# Minibinder edits against a probable nicotinate-nucleotide pyrophosphorylase

The target was a probable bacterial nicotinate-nucleotide pyrophosphorylase [carboxylating].

Target sequence: MYKLPVDLIKQALEEDGAFADITTLSTVPEEQWSEARILARKPGVVAGIAVAVEVFHQVDERVQVQQLVKDGASVEANQDLLLLKGPSRAVLSAERVALNFLGRLSGIATLTAHCAQALAGTQTRILDTRKTTPGLRALEKMAVQLGGGQNHRFGLSDGVLIKDNHIKAAGGIAEAVAAARRSAPHLLKIEVECEVLDEVRTAIVAGADVILLDNMTLAQMRQAVEVIREEDPRILIEASGNIGTDTERLAAVAATGVDFISLGALTHSAPNFDISLEFA

Starting binder: SEEKRRRNTALVNYMFRIMKGVRKRREEFGLSEDRLAAFSAEMRRVVRGMLLSPEAKTLDDVDRERLRLALKYASRPREEVVRLAGEVIEKASQ

Predicted complex (target, then binder):
């Protein structure tokens, strides 16, 4: 069970004006209770049920929520996910915020599962990135895990990834790796981003633990994998950049022998999952 | 500098050319898989030190060091190893 972002949920409800819902306050009797269901409109993978429950409870603790599925569950079209019983005003005023979180997170989990399925039977794993919605990273990375992906570093403080501007500033790949080896926590791996085979060779010599193949063609990836495996098979290999979510493309990248494929699209381009709330 | 970057790239690529040649001729050099891996790791360690030098080392210094290491690990008659290493070095300098 993940840590609930109580303050983030509160801010989302305040943004929506849930405690001053003019339409509901004008049209719905205060004493009225309703039964409702939250349901999937399409097949997918559910993420963020506890967040949705907390949304309702922040509006009114009397809202009773029965969970029919768990986070990470595969669901069918028109499948009920949650049953609600509570004050009609609370259910209505909380609805959009609850569905926004659940739909967003389930969309990420569903897209991740789609990508991970393309790699079934290979050693290659799908990773997320830092290209997350500002303020939602913890939830979005949780949704990737629920979809069968793995998390890349959470933030800048959680891993060493040497990119082209770091290399320029340090005076070369060897200098950048040596500086990181001296100063970074000893339990962290050092990853170097490479765009061409010459940089891959230099990263091997420099002692990188992980080599990120950035925006390479399949032919370049195959060549890089061959060189790396032959020289130092302990080095992990990540493919990234302009790969996308097409399953044939993902399978072709995995066939090069890389250990990981990282996809910004999992969090920055996932379609929202089609979820609705209906009164009984 | 740009000159140092070019020299370092050439040095690294030269090391990989040497390793490719040694791998193709591993039976002639009498190298087990473990000895070949140890030789490669030592070459990387030496070249890494050269990349980190305040002054870029010449290719001649690299060639002498590589020949010394080849003699140490190859277990072949010295004259034969030197001849074969010389051929690889000459091809790589073209």
């Amino acid at each position: 069970m993940y840590k609930l972002p109580v303050d983030l949920i509160k801010q989302a409800l305040e943004e929506d004006g849930a405690f001053a819902d003019i339409t509901t306050l004008s049209t719905v009797p205060e004493e009225q209770w309703s039964e409702a269901r939250i349901l999937a409109r399409k097949p997918g993978v559910v993420a963020g049920i506890a967040v949705a429950v907390e949304v309702f409870h922040q509006v009114d603790e009397r809202v009773q929520v029965q969970q029919l599925v768990k986070d990470g569950a595969s669901v069918e079209a028109n499948q009920d996910l949650l049953l609600l019983k509570g004050p009609s005003r609370a259910v209505l005023s909380a609805e959009r915020v609850a569905l926004n979180f659940l739909g967003r997170l389930s969309g990420i989990a569903t897209l991740t599962a789609h990508c991970a399925q393309a790699l079934a039977g290979t050693q290659t794993r799908i990773l997320d990135t830092r290209k997350t919605t500002p303020g939602l990273r913890a939830l979005e990375k949780m949704a990737v895990q629920l979809g069968g992906g793995q998390n890349h570093r959470f933030g800048l403080s959680d891993g060493v990834l040497i990119k082209d501007n770091h290399i320029k500033a340090a005076g070369g790949i060897a200098e950048a790796v040596a500086a990181a080896r001296r100063s970074a926590p000893h339990l962290l791996k050092i990853e170097v981003e490479c765009e061409v085979l010459d940089e891959v060779r230099t990263a091997i010599v420099a002692g990188a633990d992980v080599i990120l193949l950035d925006n390479m063609t399949l032919a370049q990836m195959r060549q890089a994998v061959e060189v790396i495996r032959e020289e130092d098979p302990r080095i992990l290999i990540e493919a990234s950049g302009n790969i996308g979510t097409d399953t044939e493309r993902l399978a072709a990248v995995a066939a090069t022998g890389v250990d990981f494929i990282s996809l910004g699209a999992l969090t920055h381009s996932a379609p929202n999952f089609d979820i609705s709330l209906e009164f009984a | 500098s740009e000159e140092k970057r070019r020299r370092n790239t050439a040095l690294v690529n030269y090391m990989f050319r040497i390793m490719k040649g040694v791998r193709k001729r591993r039976e002639e050099f009498g190298l087990s898989e473990d000895r070949l891996a140890a030789f490669s790791a030592e070459m990387r360690r030496v070249v890494r030190g050269m990349l980190l030098s305040p002054e870029a080392k010449t290719l001649d210094d690299v060639d002498r060091e590589r020949l010394r290491l080849a003699l140490k690990y190859a277990s072949r008659p010295r004259e034969e190893v030197v001849r074969l290493a010389g051929e690889v070095i000459e091809k790589a300098s073209q």

All structures and binding outcomes described here were computed, and none was measured experimentally.

## Design 1: methionine 19 to lysine, arginine 44 to histidine

Predicted binding was stronger than for the starting binder, and this design became the current lead. On binder helix 1, Lys19 formed a salt bridge with target Glu231, which methionine had only grazed. On helix 2, His44 hydrogen-bonded to Glu231 but gave up arginine's salt bridge and its packing against target Ile204. The new charge pair may have offset those losses.

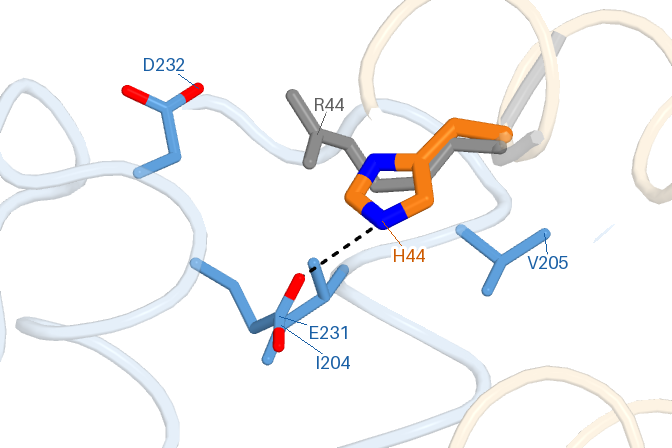
Arginine 44 to histidine near target Ile204 and Glu231, with the old side chain gray, the new one orange and target residues blue. Here and below, any dashes link polar atoms that lie close in one sampled model; the description keeps to bonds found in a majority of the models.

## Design 2: lysine 4 to serine, asparagine 13 to glutamine

The calculation disfavored these helix 1 edits. Lys4 had bonded to the backbone of target Gly171 and paired with Glu175, whereas the short, neutral serine made no lasting contact. Gln13 kept the hydrogen bond to target Asp198, so position 4 seemed the likelier cause.

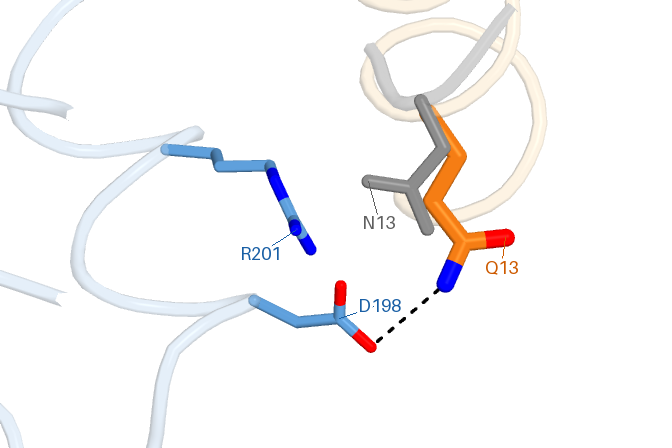
Asparagine 13 to glutamine, beside target Asp198 and Arg201.

## Design 3: lysine 4 to arginine, threonine 9 to serine

Predicted binding was much weaker than for the current lead. Arg4 kept the salt bridge to target Glu175 but lost the Gly171 bond. Ser9, lacking threonine's methyl group, scarcely reached target Asp198, and binder Phe16 lost its packing against target Ile204 and Val205.

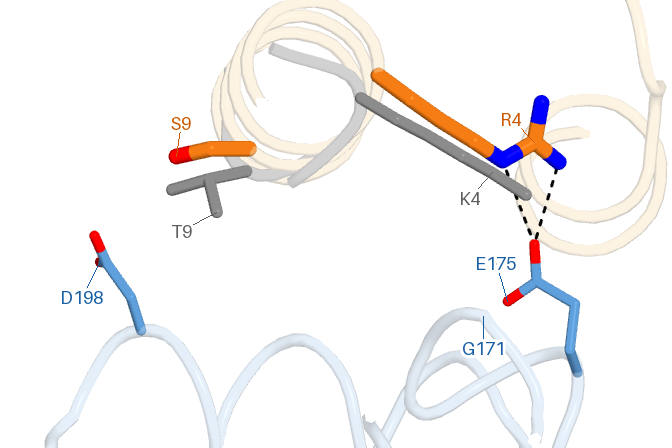
Lysine 4 to arginine and threonine 9 to serine, with target Gly171, Glu175 and Asp198.

## Design 4: asparagine 13 to proline, lysine 19 to methionine, histidine 44 to arginine

This combination was strongly disfavored by the calculation. The replaced residues had bonded to target Asp198 and Glu231, but the new binder could not be placed reliably. Proline lacks a backbone amide hydrogen and may have disrupted helix 1.

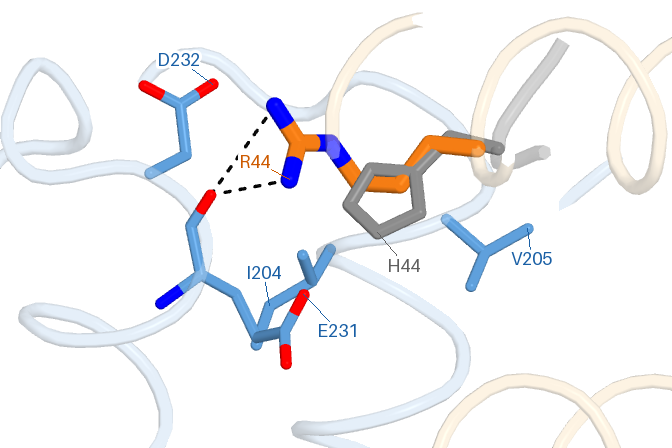
Histidine 44 to arginine, with target Ile204, Val205, Glu231 and Asp232.

## Design 5: lysine 4 to arginine, histidine 44 to arginine, arginine 66 to phenylalanine

Together these edits gave stronger predicted binding, and all entered the current lead. Arg44 regained its salt bridge and backbone hydrogen bond with target Glu231, a plausible source of the gain. Arg4 paired with target Glu175, while position 66, on helix 3, stayed out of contact. Arg4 was thus tolerated here, which cast suspicion on Ser9 in design 3.

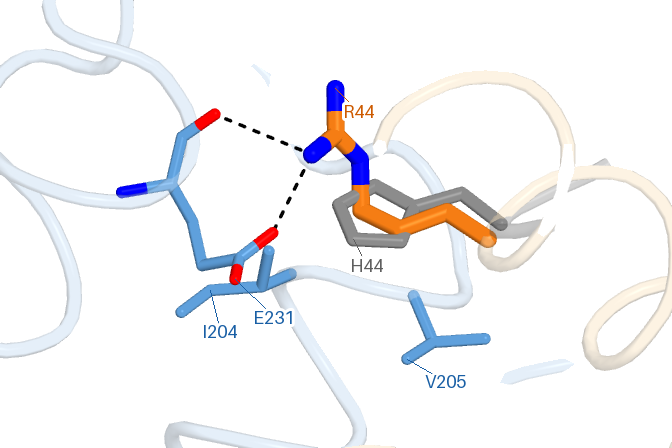
Histidine 44 to arginine, near target Ile204, Val205 and Glu231.

## Design 6: asparagine 13 to lysine, arginine 44 to valine

Predicted binding weakened. Lys13 traded hydrogen bonds to target Asp198 and Arg201 for a salt bridge with Asp198. Val44 rested against target Val205 but could not reproduce arginine's bonds to Glu231. The new contacts apparently did not repay the lost polar ones.

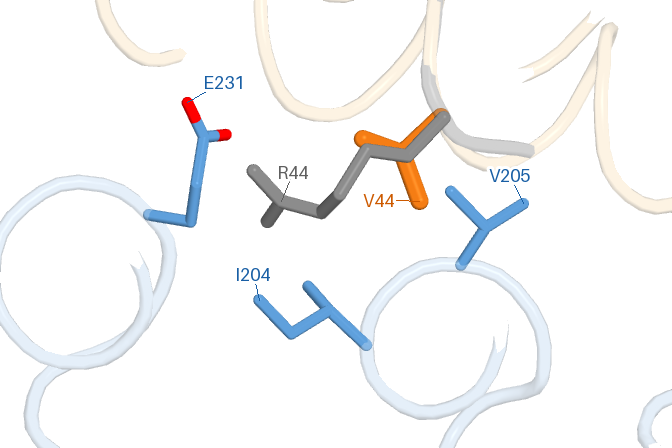
Arginine 44 to valine, near target Val205 and Glu231.

## Design 7: threonine 9 to tyrosine, phenylalanine 16 to glutamate

The calculation heavily disfavored this pair. Tyr9 lay against target Asp198, as threonine had. Also on helix 1, Glu16 replaced a ring packed against target Arg201 and Glu231 with a negative charge near Glu231, suggesting both repulsion and lost packing.

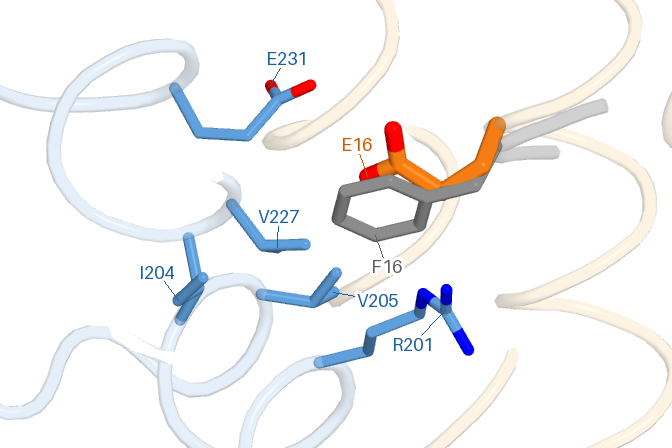
Phenylalanine 16 to glutamate, among target Arg201, Ile204 and Glu231.

## Design 8: lysine 19 to methionine, aspartate 63 to serine

Predicted binding was stronger, making this the current lead. Met19 gave up the salt bridge to target Glu231, and position 63, on helix 3, had no stable contact before or after. Binder Arg44 gained packing against target Ile204 and Asp232. The edited residues' own contacts did not explain the improvement.

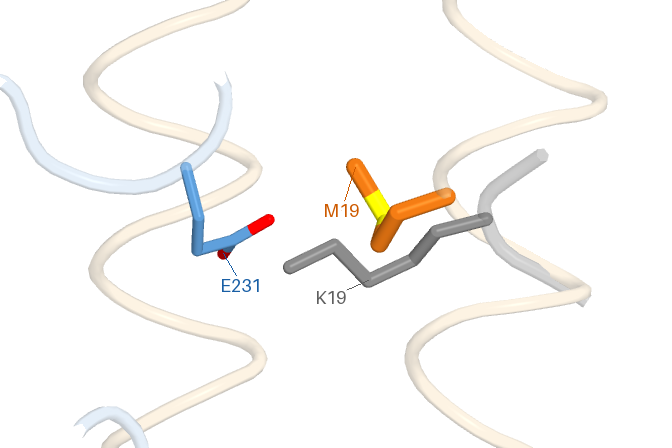
Lysine 19 to methionine, beside target Glu231.

## Design 9: valine 62 to leucine, arginine 64 to glutamate, lysine 91 to arginine

Predicted binding was essentially unchanged, and the edits were not kept. These positions on helices 3 and 4 made no persistent target contact in either form, which probably explained their tolerance.

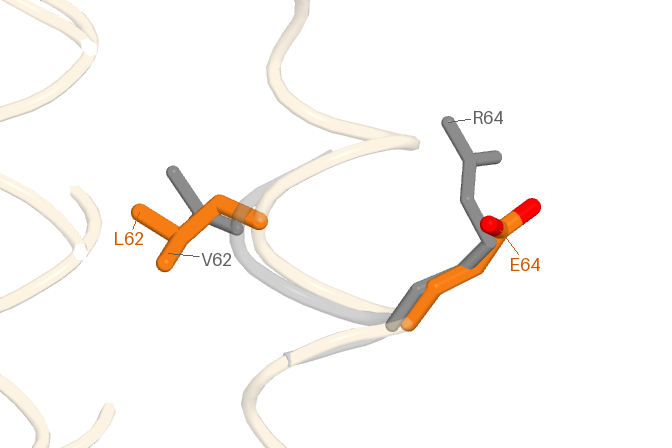
Valine 62 to leucine and arginine 64 to glutamate, with no target residue close enough to draw.

## Design 10: threonine 9 to tyrosine, phenylalanine 16 to glutamate

Repeated on the current lead, this pair made predicted binding far weaker. Tyr9 still met target Asp198. Glu16 formed a salt bridge with target Arg201, but sat near Glu231 and lost the ring's contacts with Ile204 and Val227. A charge pair appeared a poor substitute for that nonpolar packing.

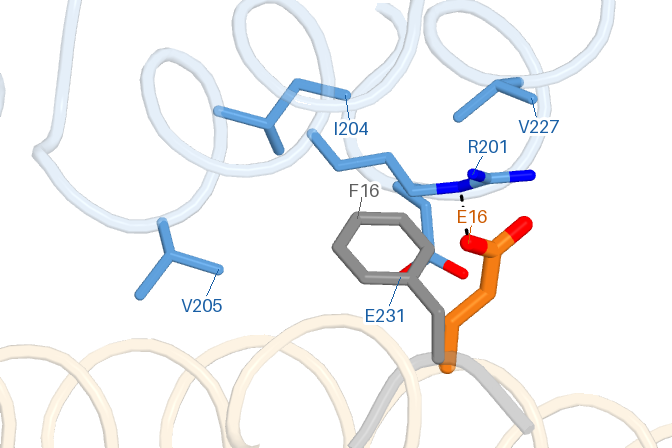
Phenylalanine 16 to glutamate, with target Arg201, Ile204, Val227 and Glu231.

## Design 11: serine 40 to alanine, valine 82 to glutamate, lysine 91 to glutamate

The calculation showed no clear preference, so the current lead stood. Ala40, on helix 2, lost serine's hydrogen bond to target Glu231, suggesting that this bond was dispensable. Both helix 4 positions remained off the interface.

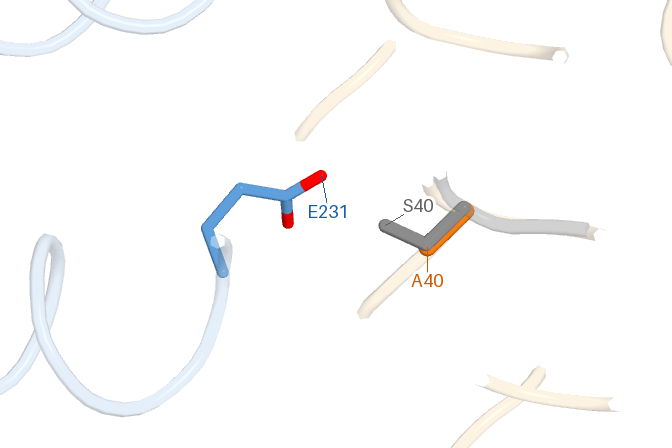
Serine 40 to alanine, beside target Glu231.

## Design 12: valine 12 to leucine, serine 40 to aspartate

These edits were sharply disfavored by the calculation, which found no trustworthy bound arrangement. Val12, on helix 1, had nestled against target Arg201, Thr202 and Val205, where leucine may have been too large. Asp40 may also have repelled target Glu231, serine's former partner.

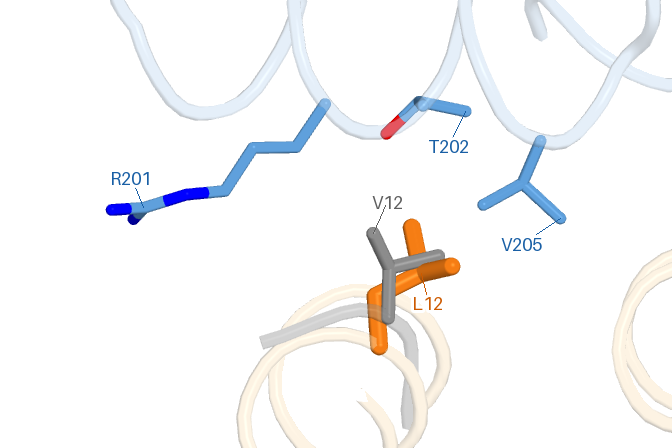
Valine 12 to leucine, with target Arg201, Thr202 and Val205.

## Design 13: asparagine 13 to glutamine, arginine 44 to leucine

The result was weaker predicted binding. Gln13 held target Asp198 but lost the hydrogen bond to Arg201. Leu44 packed against target Ile204 and Val205 but forfeited arginine's salt bridges to Glu231 and Asp232, consistent with design 6.

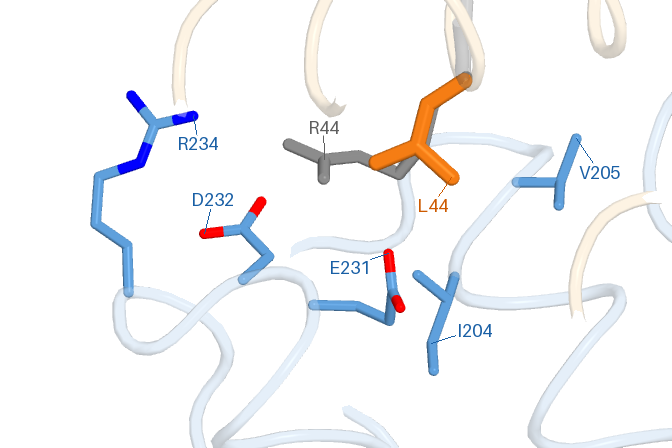
Arginine 44 to leucine, near target Ile204, Glu231 and Asp232.

## Design 14: arginine 44 to leucine, leucine 51 to valine

Predicted binding became much weaker. Leu44 again lacked the salt bridges. Farther along helix 2, Leu51 had packed against target Ala174, which the shorter valine only brushed. The larger penalty than in design 13 hinted that leucine's reach mattered, although the designs also differed at position 13.

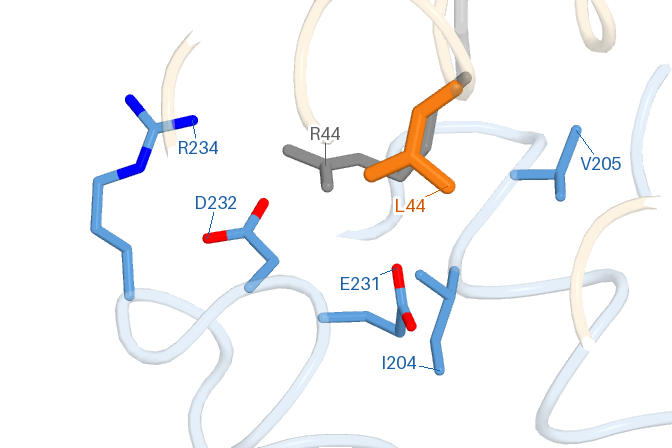
Arginine 44 to leucine, with target Val205, Glu231 and Asp232.

## Design 15: threonine 9 to aspartate, phenylalanine 16 to histidine, leucine 52 to arginine

The calculation strongly disfavored this set. Asp9 brought a like charge near target Asp198, as did Arg52, on helix 2, near target Arg182. His16 hydrogen-bonded to target Glu231 but lost phenylalanine's packing against Ile204 and Val227. Any of these could have contributed.

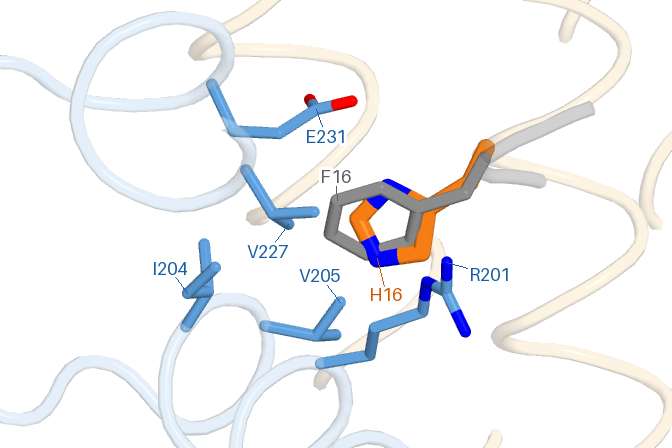
Phenylalanine 16 to histidine, among target Arg201, Ile204, Val227 and Glu231.

## The final binder and the target's preferences

Design 8 was best overall, with far stronger predicted binding than the starting binder. Its net edits were lysine 4 to arginine, aspartate 63 to serine and arginine 66 to phenylalanine. Only Arg4 contacted the target, and none was tested alone, so the source of the gain remained unclear.

Final binder: SEERRRRNTALVNYMFRIMKGVRKRREEFGLSEDRLAAFSAEMRRVVRGMLLSPEAKTLDDVSREFLRLALKYASRPREEVVRLAGEVIEKASQ

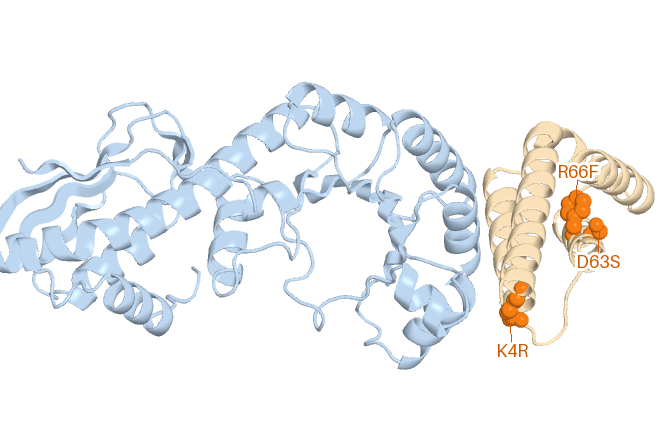
The final complex, with the target pale blue, the binder pale orange and side chains differing from the start as orange spheres.

The predictions favored nonpolar packing from binder helices 1 and 2. Compact Val12, along with Met15 and Val47, covered target Val205, while aromatic Phe16 reached target Ile204 and Val227. Leucines at binder positions 51 and 52 met the surface around target Ala174.

Around this core, the favored design placed arginines at positions 4, 23 and 44 opposite the target's acidic Glu175, Glu231 and Asp232, and Arg48 against target backbone. Binder Thr9 and Asn13 engaged target Asp198. Alanine at 40 and the tested edits on helices 3 and 4 were tolerated.

Although edits were always grouped, the predictions argued against polar replacements for Phe16, aliphatic residues at 44, shorter side chains at 4, 9 or 51, extra bulk at 12, proline within helix 1, and new charges facing like charges on the target.